# A nanobody against Arabidopsis dihydroneopterin aldolase 3

The target is probable dihydroneopterin aldolase 3 from Arabidopsis thaliana.

Target sequence: MHSSLKTMAPAKLERLCVLSFFLFCATVFGTESLESLPEDKLILRGLKFYGFHGVLPEERELGGLFIVDINLWLSLKKAIESDNLADTVSFADTFRLVKKIVEGPPRNLYETVADDIASEMLETFPKINVIRVKFGKPNPSLVNSTVDFLGAELFRKRNH

Starting nanobody: QLQLQESGPGLVKPSETLSLTCTVSGGSVSSSNSSYSWIRQPPGKGLEWIGHIDYNGITQYNPSLENRVTISVDTSKNQFSLKLSSVTAADTAVYYCARVDYSDSGTSSTVYRGQGTLVTVSS

This is the structural model for those sequences.
Amino acid sequence: MHSSLKTMAPAKLERLCVLSFFLFCATVFGTESLESLPEDKLILRGLKFYGFHGVLPEERELGGLFIVDINLWLSLKKAIESDNLADTVSFADTFRLVKKIVEGPPRNLYETVADDIASEMLETFPKINVIRVKFGKPNPSLVNSTVDFLGAELFRKRNH
Amino acid sequence: QLQLQESGPGLVKPSETLSLTCTVSGGSVSSSNSSYSWIRQPPGKGLEWIGHIDYNGITQYNPSLENRVTISVDTSKNQFSLKLSSVTAADTAVYYCARVDYSDSGTSSTVYRGQGTLVTVSS
Repeated sequence: MHSSLKTMAPAKLERLCVLSFFLFCATVFGTESLESLPEDKLILRGLKFYGFHGVLPEERELGGLFIVDINLWLSLKKAIESDNLADTVSFADTFRLVKKIVEGPPRNLYETVADDIASEMLETFPKINVIRVKFGKPNPSLVNSTVDFLGAELFRKRNH
Repeated sequence: QLQLQESGPGLVKPSETLSLTCTVSGGSVSSSNSSYSWIRQPPGKGLEWIGHIDYNGITQYNPSLENRVTISVDTSKNQFSLKLSSVTAADTAVYYCARVDYSDSGTSSTVYRGQGTLVTVSS
């Protein structure tokens, strides 16, 4: 039983190795590109509340207007298939949670309020994988200038 | 010495407009680098920001009140005012006017606050 591999021309063997390499590279790179598709998200933009957050006397004593933007990254596949509110994150529940925090006990730093929101959202809604929170003041009067917005933006990822 | 005094009716009927004025003495309501605010404290509750107006006439209001509230300045009377329409018992509170003066650099501020006036919404 002699193998026919000994009679194979060197050029044919080289071409088989090159073809195998190209097929391997194409499948590896192709799968990597497909895996980079962004996750679905829910968007709450321009949530407005009053609060007493900050260190300036007028912020603590008088309060002011705050704006919150939120992005929630989660799978929407089940909610899309079922068309059932129970399979997503309720915008109304999200709004009520953010309102409670912003209109609740004051914090010195806007970063701290943004972190409070992100932490409570992740704890309350297990479906959320990633949250973005932007929190701050529109048209603040804290300096003699025409600043459009001052705030903090943070991202929190759930670890599995 | 700059002082603020709230004035207006202490009793307002439901569905009517609550109207308060704040008189500025010892200073001009037209001062640059100043802003004017209204806040309130319902019985047994914390402070609630109503809104403010700056020197340029730009207003910001509490979103829960913004369709019922107007804050304005009357330079001829050295006053600023609050109107809150369509009141209910939930609008019963002690109302305070306030002024904020910013330093020329804008890095510090002084808050002046009135003594407060109780407004009761009741038939």

The target site comprises a helix bearing Pro57, Glu58, Glu61 and Leu62, strands bearing Tyr50, Leu65 and Pro138, and loops that include the stretch from Asn139 to Ser145. Numbering is sequential along each chain and follows no antibody scheme.

All structures and outcomes here are computed predictions, and none is measured. Each mutant changes the binder and is compared with the reference, the best design so far.

## p.Ser32Asp, p.Ser34Tyr, p.Asp54Asn

Problem: Binder Ser32 and Ser34 in CDR1 and Asp54 in CDR2 make no steady target contact. What happens when they become aspartate, tyrosine and asparagine?

Solution: The mutant outperforms the start in silico and becomes the reference. Of the three, only Asn54 gains a contact, a hydrogen bond to target Ser141. Its amide may suit this polar loop, though no change is tested alone.

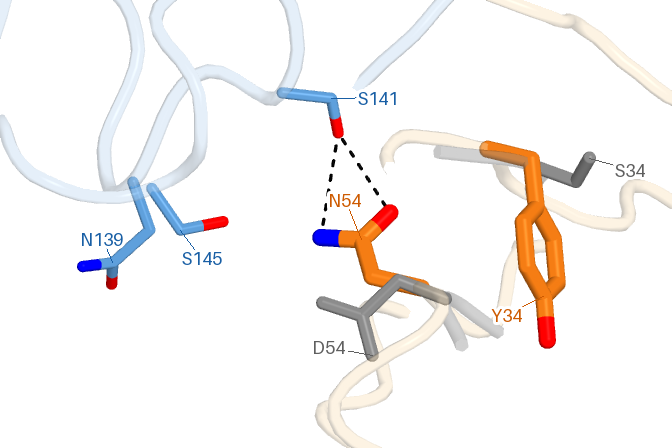
Binder changes p.Asp54Asn and p.Ser34Tyr (old side chains gray, new orange) with target Asn139, Ser141 and Ser145 (blue). The close-ups each come from a single predicted structure, whose polar contacts are dashed; only those that persist from model to model count as bonds in the text.

## p.Tyr55Ser, p.Ser108Thr

Problem: Binder Tyr55 in CDR2 hydrogen-bonds to target Asn144, while Ser108 in CDR3 grazes target Leu142. How do serine and threonine compare?

Solution: This pair underperforms in silico. Neither new residue holds a contact, and binder Tyr102 leaves target Leu142, although the binder's Asp104 backbone bonds to target Asn144. Either change could be responsible.

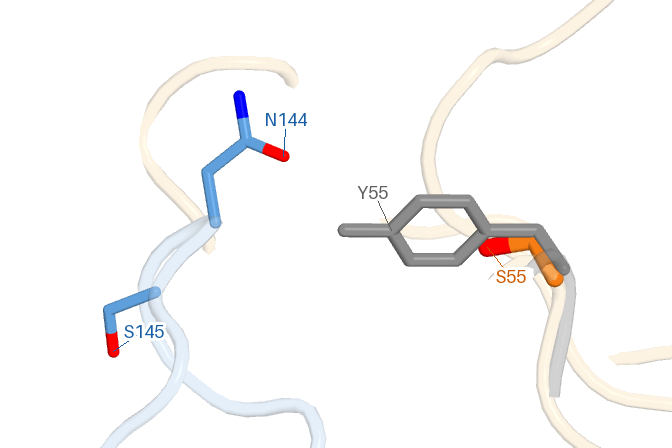
Binder change p.Tyr55Ser with target Asn144 and Ser145.

## p.Ile58Lys, p.Tyr102Arg, p.Ser103Asp, p.Ser105Gly

Problem: Of these binder residues, only Tyr102 in CDR3 engages the target, lying against its Glu58, Ser141 and Leu142. What follows from the four changes?

Solution: The mutant slightly outperforms the reference in silico, and all four carry forward. Binder Arg102 forms a salt bridge with target Glu58 and a hydrogen bond to the target's Ser141 backbone. Arginine can span helix and loop, but the gain may come from the three changes that make no contact.

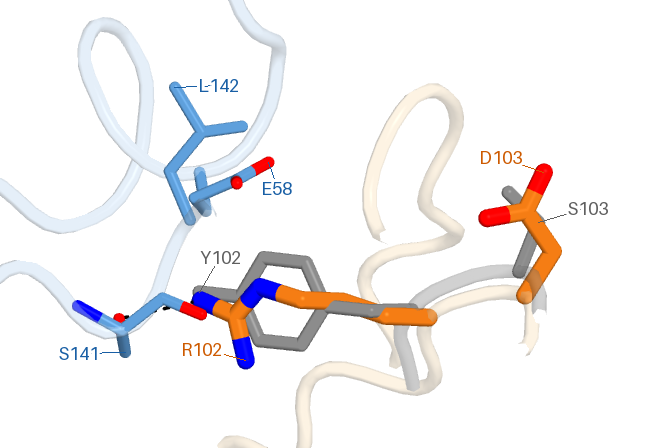
Binder changes p.Tyr102Arg and p.Ser103Asp with target Glu58, Ser141 and Leu142.

## p.Asp32Thr, p.Ser37Leu, p.Val100Phe, p.Val111Arg

Problem: In CDR3, Val111 nestles against target Pro57, Glu58, Glu61 and Leu62, and Val100 meets target Glu58. Binder Ser37 grazes target Leu62, while binder Asp32 has no steady partner. How does this bulkier set fare?

Solution: It underperforms by a wide margin in silico, with no reliable placement on the target. Crowding against the helix is a plausible cause.

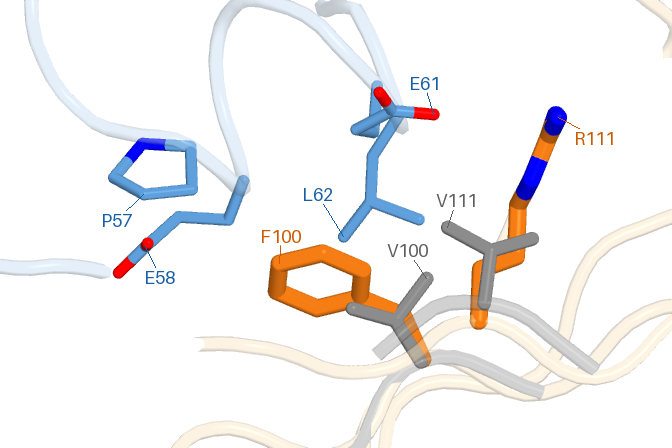
Binder changes p.Val100Phe and p.Val111Arg, old binder overlaid on the new pose, with target Pro57, Glu58, Glu61 and Leu62.

## p.Ser37Thr, p.Asn56Gln, p.Ala98Met, p.Val111His

Problem: Binder Ala98, Val111 and, faintly, Ser37 all touch target Leu62, while binder Asn56 lacks a steady contact. What if all four grow?

Solution: The mutant heavily underperforms in silico, and its pose is uncertain. Three larger side chains may overfill the space around target Leu62.

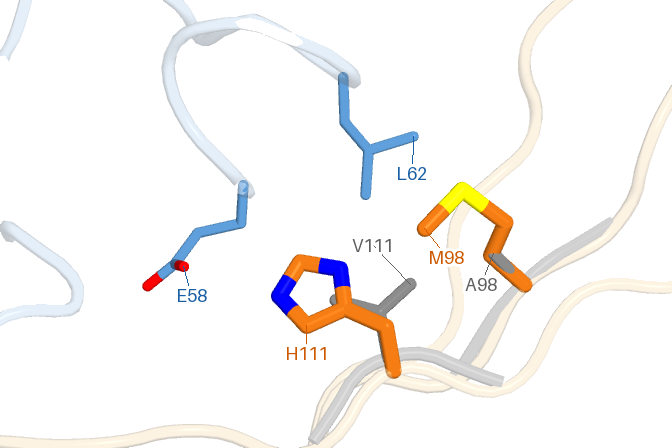
Binder changes p.Val111His and p.Ala98Met, old binder overlaid on the new pose, with target Glu58 and Leu62.

## p.Asn54Asp, p.Lys58Ile, p.Arg102Lys, p.Gly105Ser

Problem: Binder Arg102 links target Glu58 and Ser141, binder Asn54 brushes target Ser141 and Ser145, and the other two lack partners. What does lysine at 102 do alongside three reversions?

Solution: The combination underperforms in silico. Binder Lys102 keeps the salt bridge but loses the backbone bond, Asp54 loses touch, and Ser105 skims target Val143 and Asn144. Lysine's single amine may be less able to serve two partners.

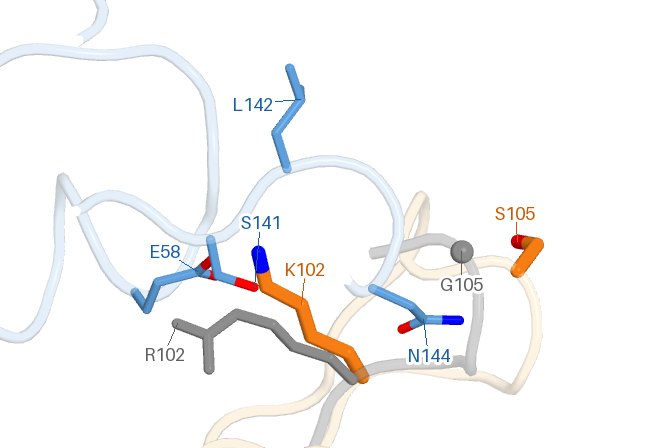
Binder changes p.Arg102Lys and p.Gly105Ser with target Glu58, Ser141 and Asn144.

## p.Ala98Glu, p.Arg102Ser

Problem: Binder Ala98 rests on target Leu62, and binder Arg102 bonds to target Glu58 and Ser141. What do glutamate and serine do here?

Solution: In silico, the mutant underperforms badly and yields no trustworthy pose. It probably puts an acid beside a hydrophobic residue on an already acidic helix, while removing a complementary positive charge.

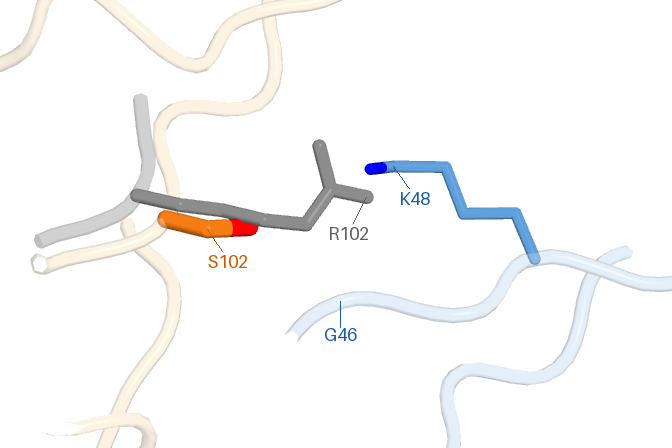
Binder change p.Arg102Ser, old binder overlaid on the new pose, with target Gly46 and Lys48.

## p.Arg102Leu, p.Gly106Phe

Problem: Binder Arg102 makes polar contacts with target Glu58 and Ser141, and binder Gly106 has no steady partner. How do two hydrophobic replacements fare?

Solution: They underperform in silico. Both touch target Leu142, and binder Leu102 also reaches target Val143. This packing apparently fails to replace the link to the helix.

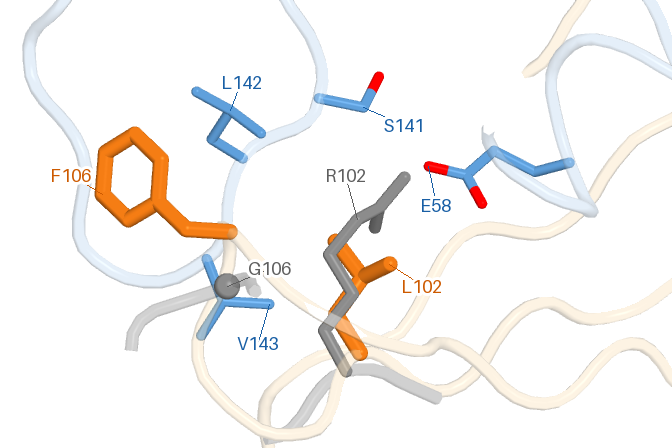
Binder changes p.Arg102Leu and p.Gly106Phe with target Glu58, Leu142 and Val143.

## p.Asp32Ser, p.Tyr55Ser, p.Arg102Tyr, p.Val111Ile

Problem: Binder Tyr55 holds target Asn144, binder Arg102 spans helix and loop, Val111 sits on the helix, and Asp32 is free. What is the net effect of replacing them?

Solution: The mutant roughly matches the reference in silico and is not kept. Binder Tyr102 covers target Glu58 and Ser141 through Val143, and binder Ser32 bonds to target Asn144. Binder Ser55 disengages and Ile111 misses target Leu62, so gains and losses may cancel.

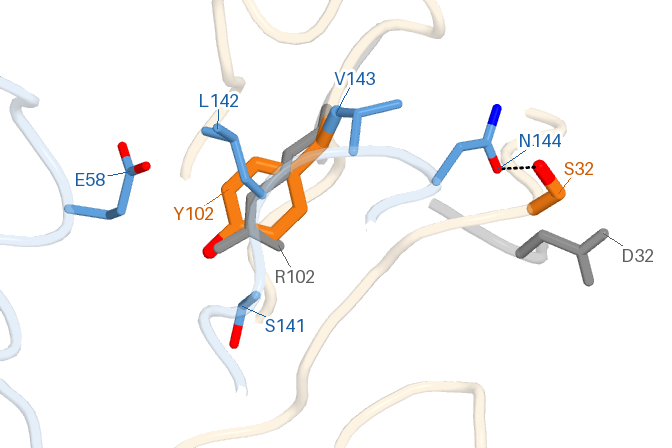
Binder changes p.Arg102Tyr and p.Asp32Ser with target Glu58, Ser141 and Asn144.

## p.Tyr55Ser, p.Thr59Pro, p.Arg102Tyr, p.Val111Ile

Problem: Binder Tyr55, Arg102 and Val111 start with those same contacts. What if their replacements come with proline at CDR2's Thr59, which has no steady partner?

Solution: The result is again about level in silico, and the reference stands. Binder Ser55 and Tyr102 hydrogen-bond to target Asn144 and Glu58 respectively, perhaps just replacing the old bonds. Binder Pro59 makes no contact, and Ile111 again misses target Leu62.

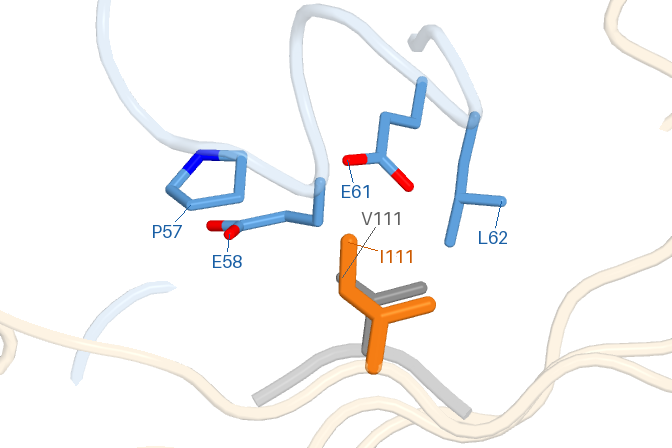
Binder change p.Val111Ile with target Pro57, Glu58, Glu61 and Leu62.

## p.Val100Lys, p.Val111Asn

Problem: Binder Val100 touches target Glu58, and binder Val111 touches both Glu58 and Glu61 of the target. How do polar side chains fare beside these acids?

Solution: The mutant underperforms severely in silico, without a dependable pose. The valines probably cover nonpolar parts of the helix, including the glutamates' carbon stems, where burying polar groups would be costly.

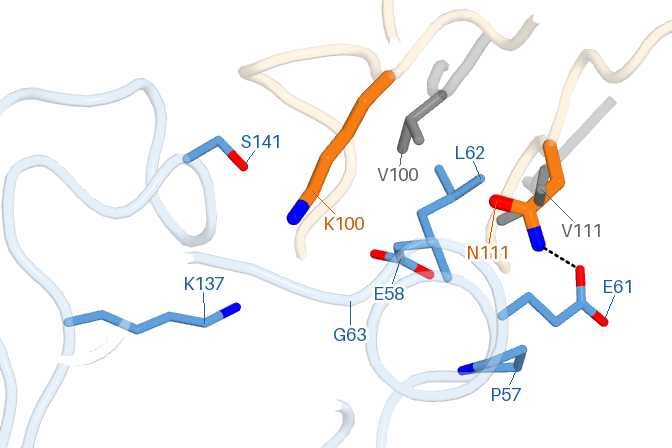
Binder changes p.Val111Asn and p.Val100Lys with target Pro57, Glu58, Glu61 and Leu62.

## p.Asp32Gln, p.Arg102Ser, p.Ser109Phe, p.Val111Phe

Problem: Binder Arg102, Ser109 and Val111 meet target Glu58 through a salt bridge, a hydrogen bond and packing, while binder Asp32 is free. What happens when all four change?

Solution: This mutant greatly underperforms in silico. Binder Ser102 bonds to the target's Leu142 backbone, while binder Phe109 merely skims the surface and Phe111 retains only target Glu61 and Leu62. Binder Gln60, Ala98 and Val100 also lose contacts, suggesting that added bulk and lost bonds shift the interface.

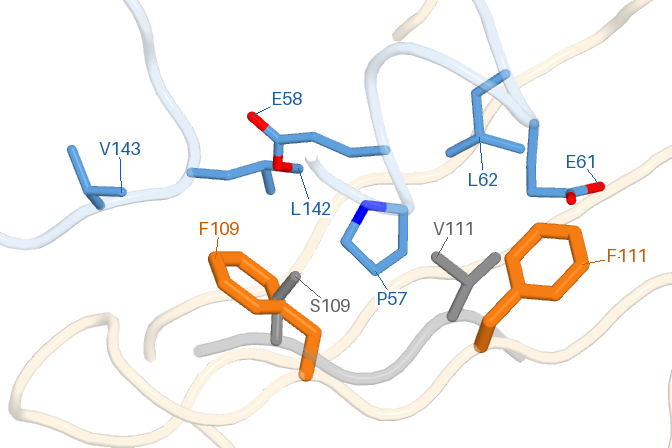
Binder changes p.Val111Phe and p.Ser109Phe with target Glu58, Glu61, Leu62 and Leu142.

## p.Asn33Asp, p.Asn56Ser, p.Arg102Tyr, p.Gly105Asp

Problem: Binder Asn33, Asn56 and Gly105 have no steady contacts in the reference, while Arg102 pairs with target Glu58. How does this set compare?

Solution: It underperforms sharply in silico. Yet binder Tyr102 lies against target Glu58, Ser141 and Leu142, and binder Asp33 engages target Leu142 and Val143. The contacts do not explain the drop, though added negative charge facing an acidic site might.

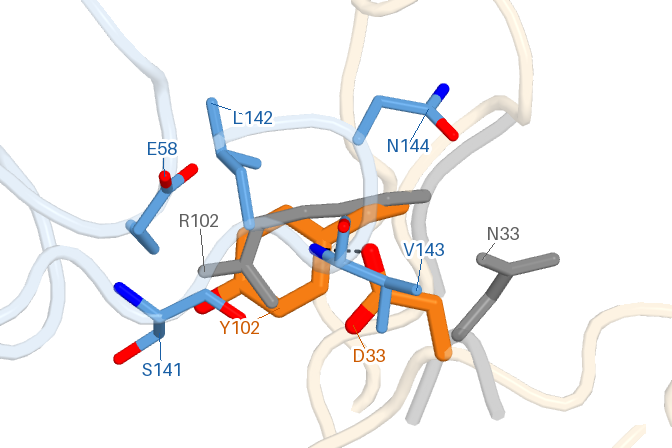
Binder changes p.Arg102Tyr and p.Asn33Asp with target Glu58, Leu142 and Val143.

## p.Asn54His, p.Arg102Ile

Problem: Binder Asn54 brushes target Ser141 and Ser145, and binder Arg102 bonds to target Glu58 and Ser141. What do histidine and isoleucine do instead?

Solution: Together they underperform in silico. Both rest on target Ser141, and binder Ile102 adds target Leu142 but misses Glu58. As with leucine, losing the helix contact is a likely cost.

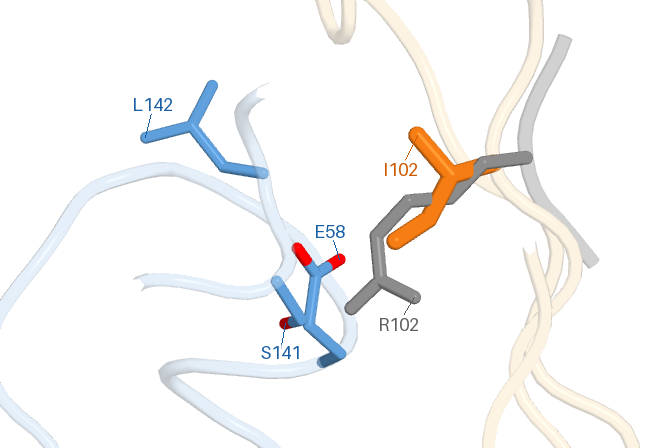
Binder change p.Arg102Ile with target Glu58, Ser141 and Leu142.

## p.Tyr55Ser, p.Arg102Tyr

Problem: Binder Tyr55 lies on target Asn144 and bonds to its backbone, while binder Arg102 links target Glu58 and Ser141. What do serine and tyrosine do without other changes?

Solution: The pair slightly outperforms the reference in silico and carries forward. Binder Tyr102 covers target Glu58, Ser141 and Leu142. Binder Ser55 only grazes target Asn144, but binder Asn33 now settles against it. The broad ring may suit the gap between helix and loop, though the two effects cannot be separated.

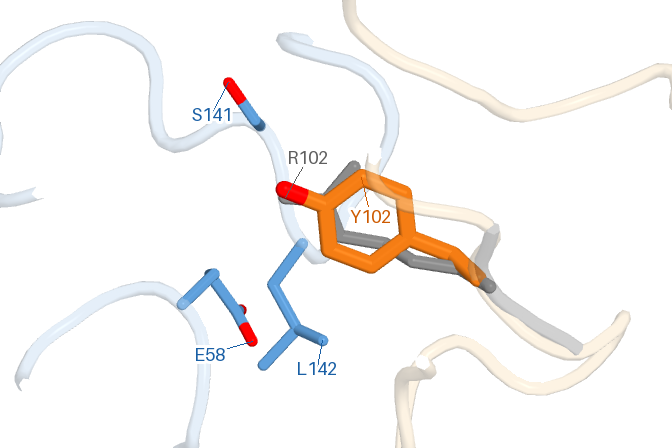
Binder change p.Arg102Tyr with target Glu58, Ser141 and Leu142.

## p.Ser35Tyr, p.Lys58Ile, p.Thr107Tyr, p.Val111Ile

Problem: Binder Ser35 is free, and Lys58 skims target Ser145. Binder Thr107 skims target Leu56 and Leu142, and binder Val111 sits on the helix. What do two tyrosines and two isoleucines do?

Solution: The mutant about ties in silico and is set aside. Binder Tyr35 makes only faint contacts, Ile58 and Tyr107 make none, and Ile111 misses target Leu62. CDR2 trades hydrogen bonds to target Ser141 and Ser145 for bonds to Asn144, perhaps an even exchange.

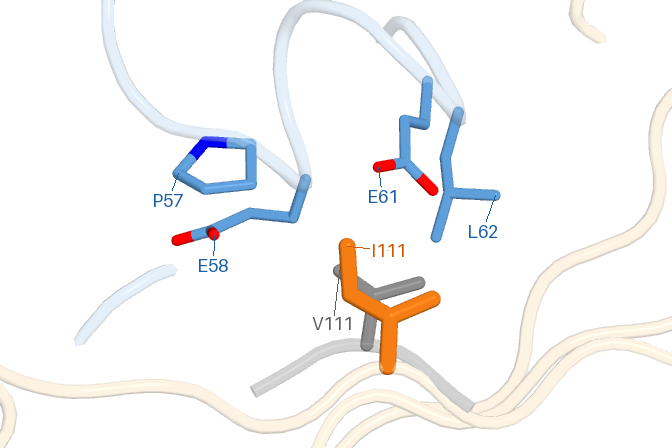
Binder change p.Val111Ile with target Pro57, Glu58, Glu61 and Leu62.

## p.Asn54Leu, p.Thr107Leu, p.Val111His

Problem: Binder Asn54 hydrogen-bonds to target Ser141 and Ser145, while binder Thr107 and Val111 sit as just described. How do two leucines and a histidine compare?

Solution: They slightly underperform in silico. Binder Leu54 touches target Ser141 without those bonds, binder Leu107 is free, and Tyr102 leaves target Glu58. Binder His111 misses target Leu62 but hydrogen-bonds to target Glu61, possibly softening the loss. Histidine alone therefore seems unlikely to explain the earlier large drop with p.Ala98Met.

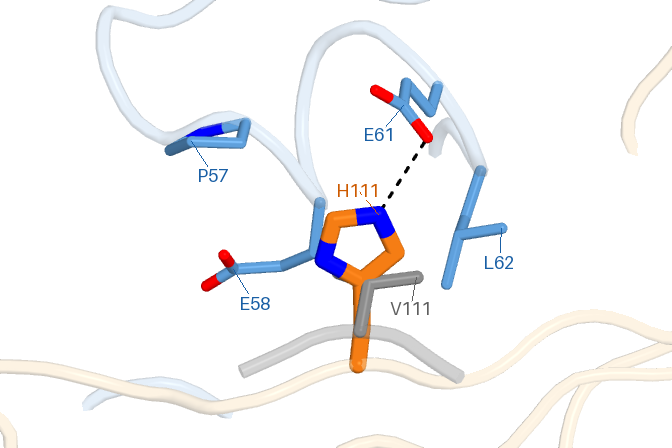
Binder change p.Val111His with target Pro57, Glu58, Glu61 and Leu62.

## p.Asn54Asp, p.Asn56Ser, p.Lys58Ile, p.Thr107Tyr

Problem: Binder Asn54 bonds to target Ser141 and Ser145, while binder Asn56, Lys58 and Thr107 make only glancing contacts. What follows from replacing them?

Solution: Performance is essentially unchanged in silico, so the reference stays. Binder Asp54 keeps the bond to target Ser145, Tyr107 on the binder remains peripheral, and binder Ser56 and Ile58 have no partners. This edge of the interface appears tolerant.

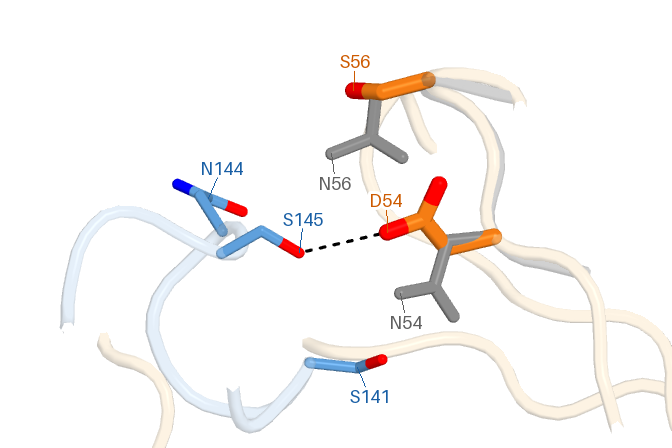
Binder changes p.Asn54Asp and p.Asn56Ser with target Ser141, Asn144 and Ser145.

## What this target wants from a binder

The best design carries p.Ser32Asp, p.Ser34Tyr, p.Asp54Asn, p.Tyr55Ser, p.Ile58Lys, p.Ser103Asp and p.Ser105Gly, with tyrosine restored at 102. It far outperforms the start in silico, and its interface is confidently predicted.

Final sequence: QLQLQESGPGLVKPSETLSLTCTVSGGSVSSDNYSYSWIRQPPGKGLEWIGHINSNGKTQYNPSLENRVTISVDTSKNQFSLKLSSVTAADTAVYYCARVDYDDGGTSSTVYRGQGTLVTVSS

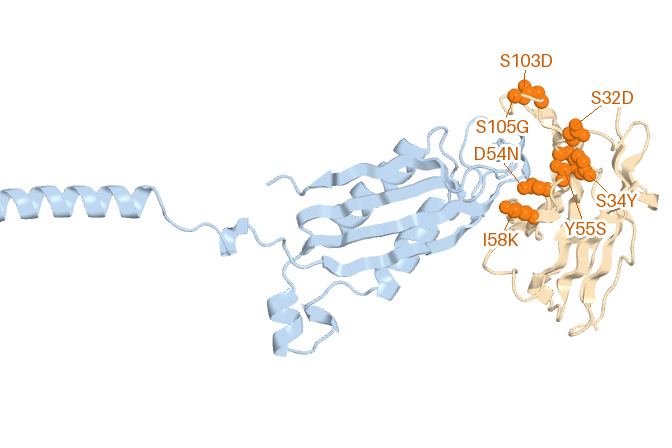
The final complex, target pale blue and binder pale orange, with side chains that differ from the start as orange spheres.

The predictions favor compact, nonpolar side chains against the target helix: binder Ala98, Val100 and Val111, with Ser109 hydrogen-bonding to target Glu58. Isoleucine appears tolerable at binder position 111. At binder position 102 they favor tyrosine or arginine, which reach both target Glu58 and Ser141. Polar binder His52 and Asn54 bond to the target loop's serines, though position 54 seems more forgiving.

The framework, never varied here, supplies much of the remaining modelled interface. Binder Ile39, Leu47, Glu48, Trp49, Asn62 and Pro63, with Gln60 of CDR2, cover the patch around target Tyr50, Phe52, Leu62 and Leu65.

The predictions disfavor combinations that put bulk or charge at binder positions 98, 100 and 111, break the bonds to target Glu58, or add acids at binder positions 33 and 105. Because every mutant combines changes, these preferences remain inferences.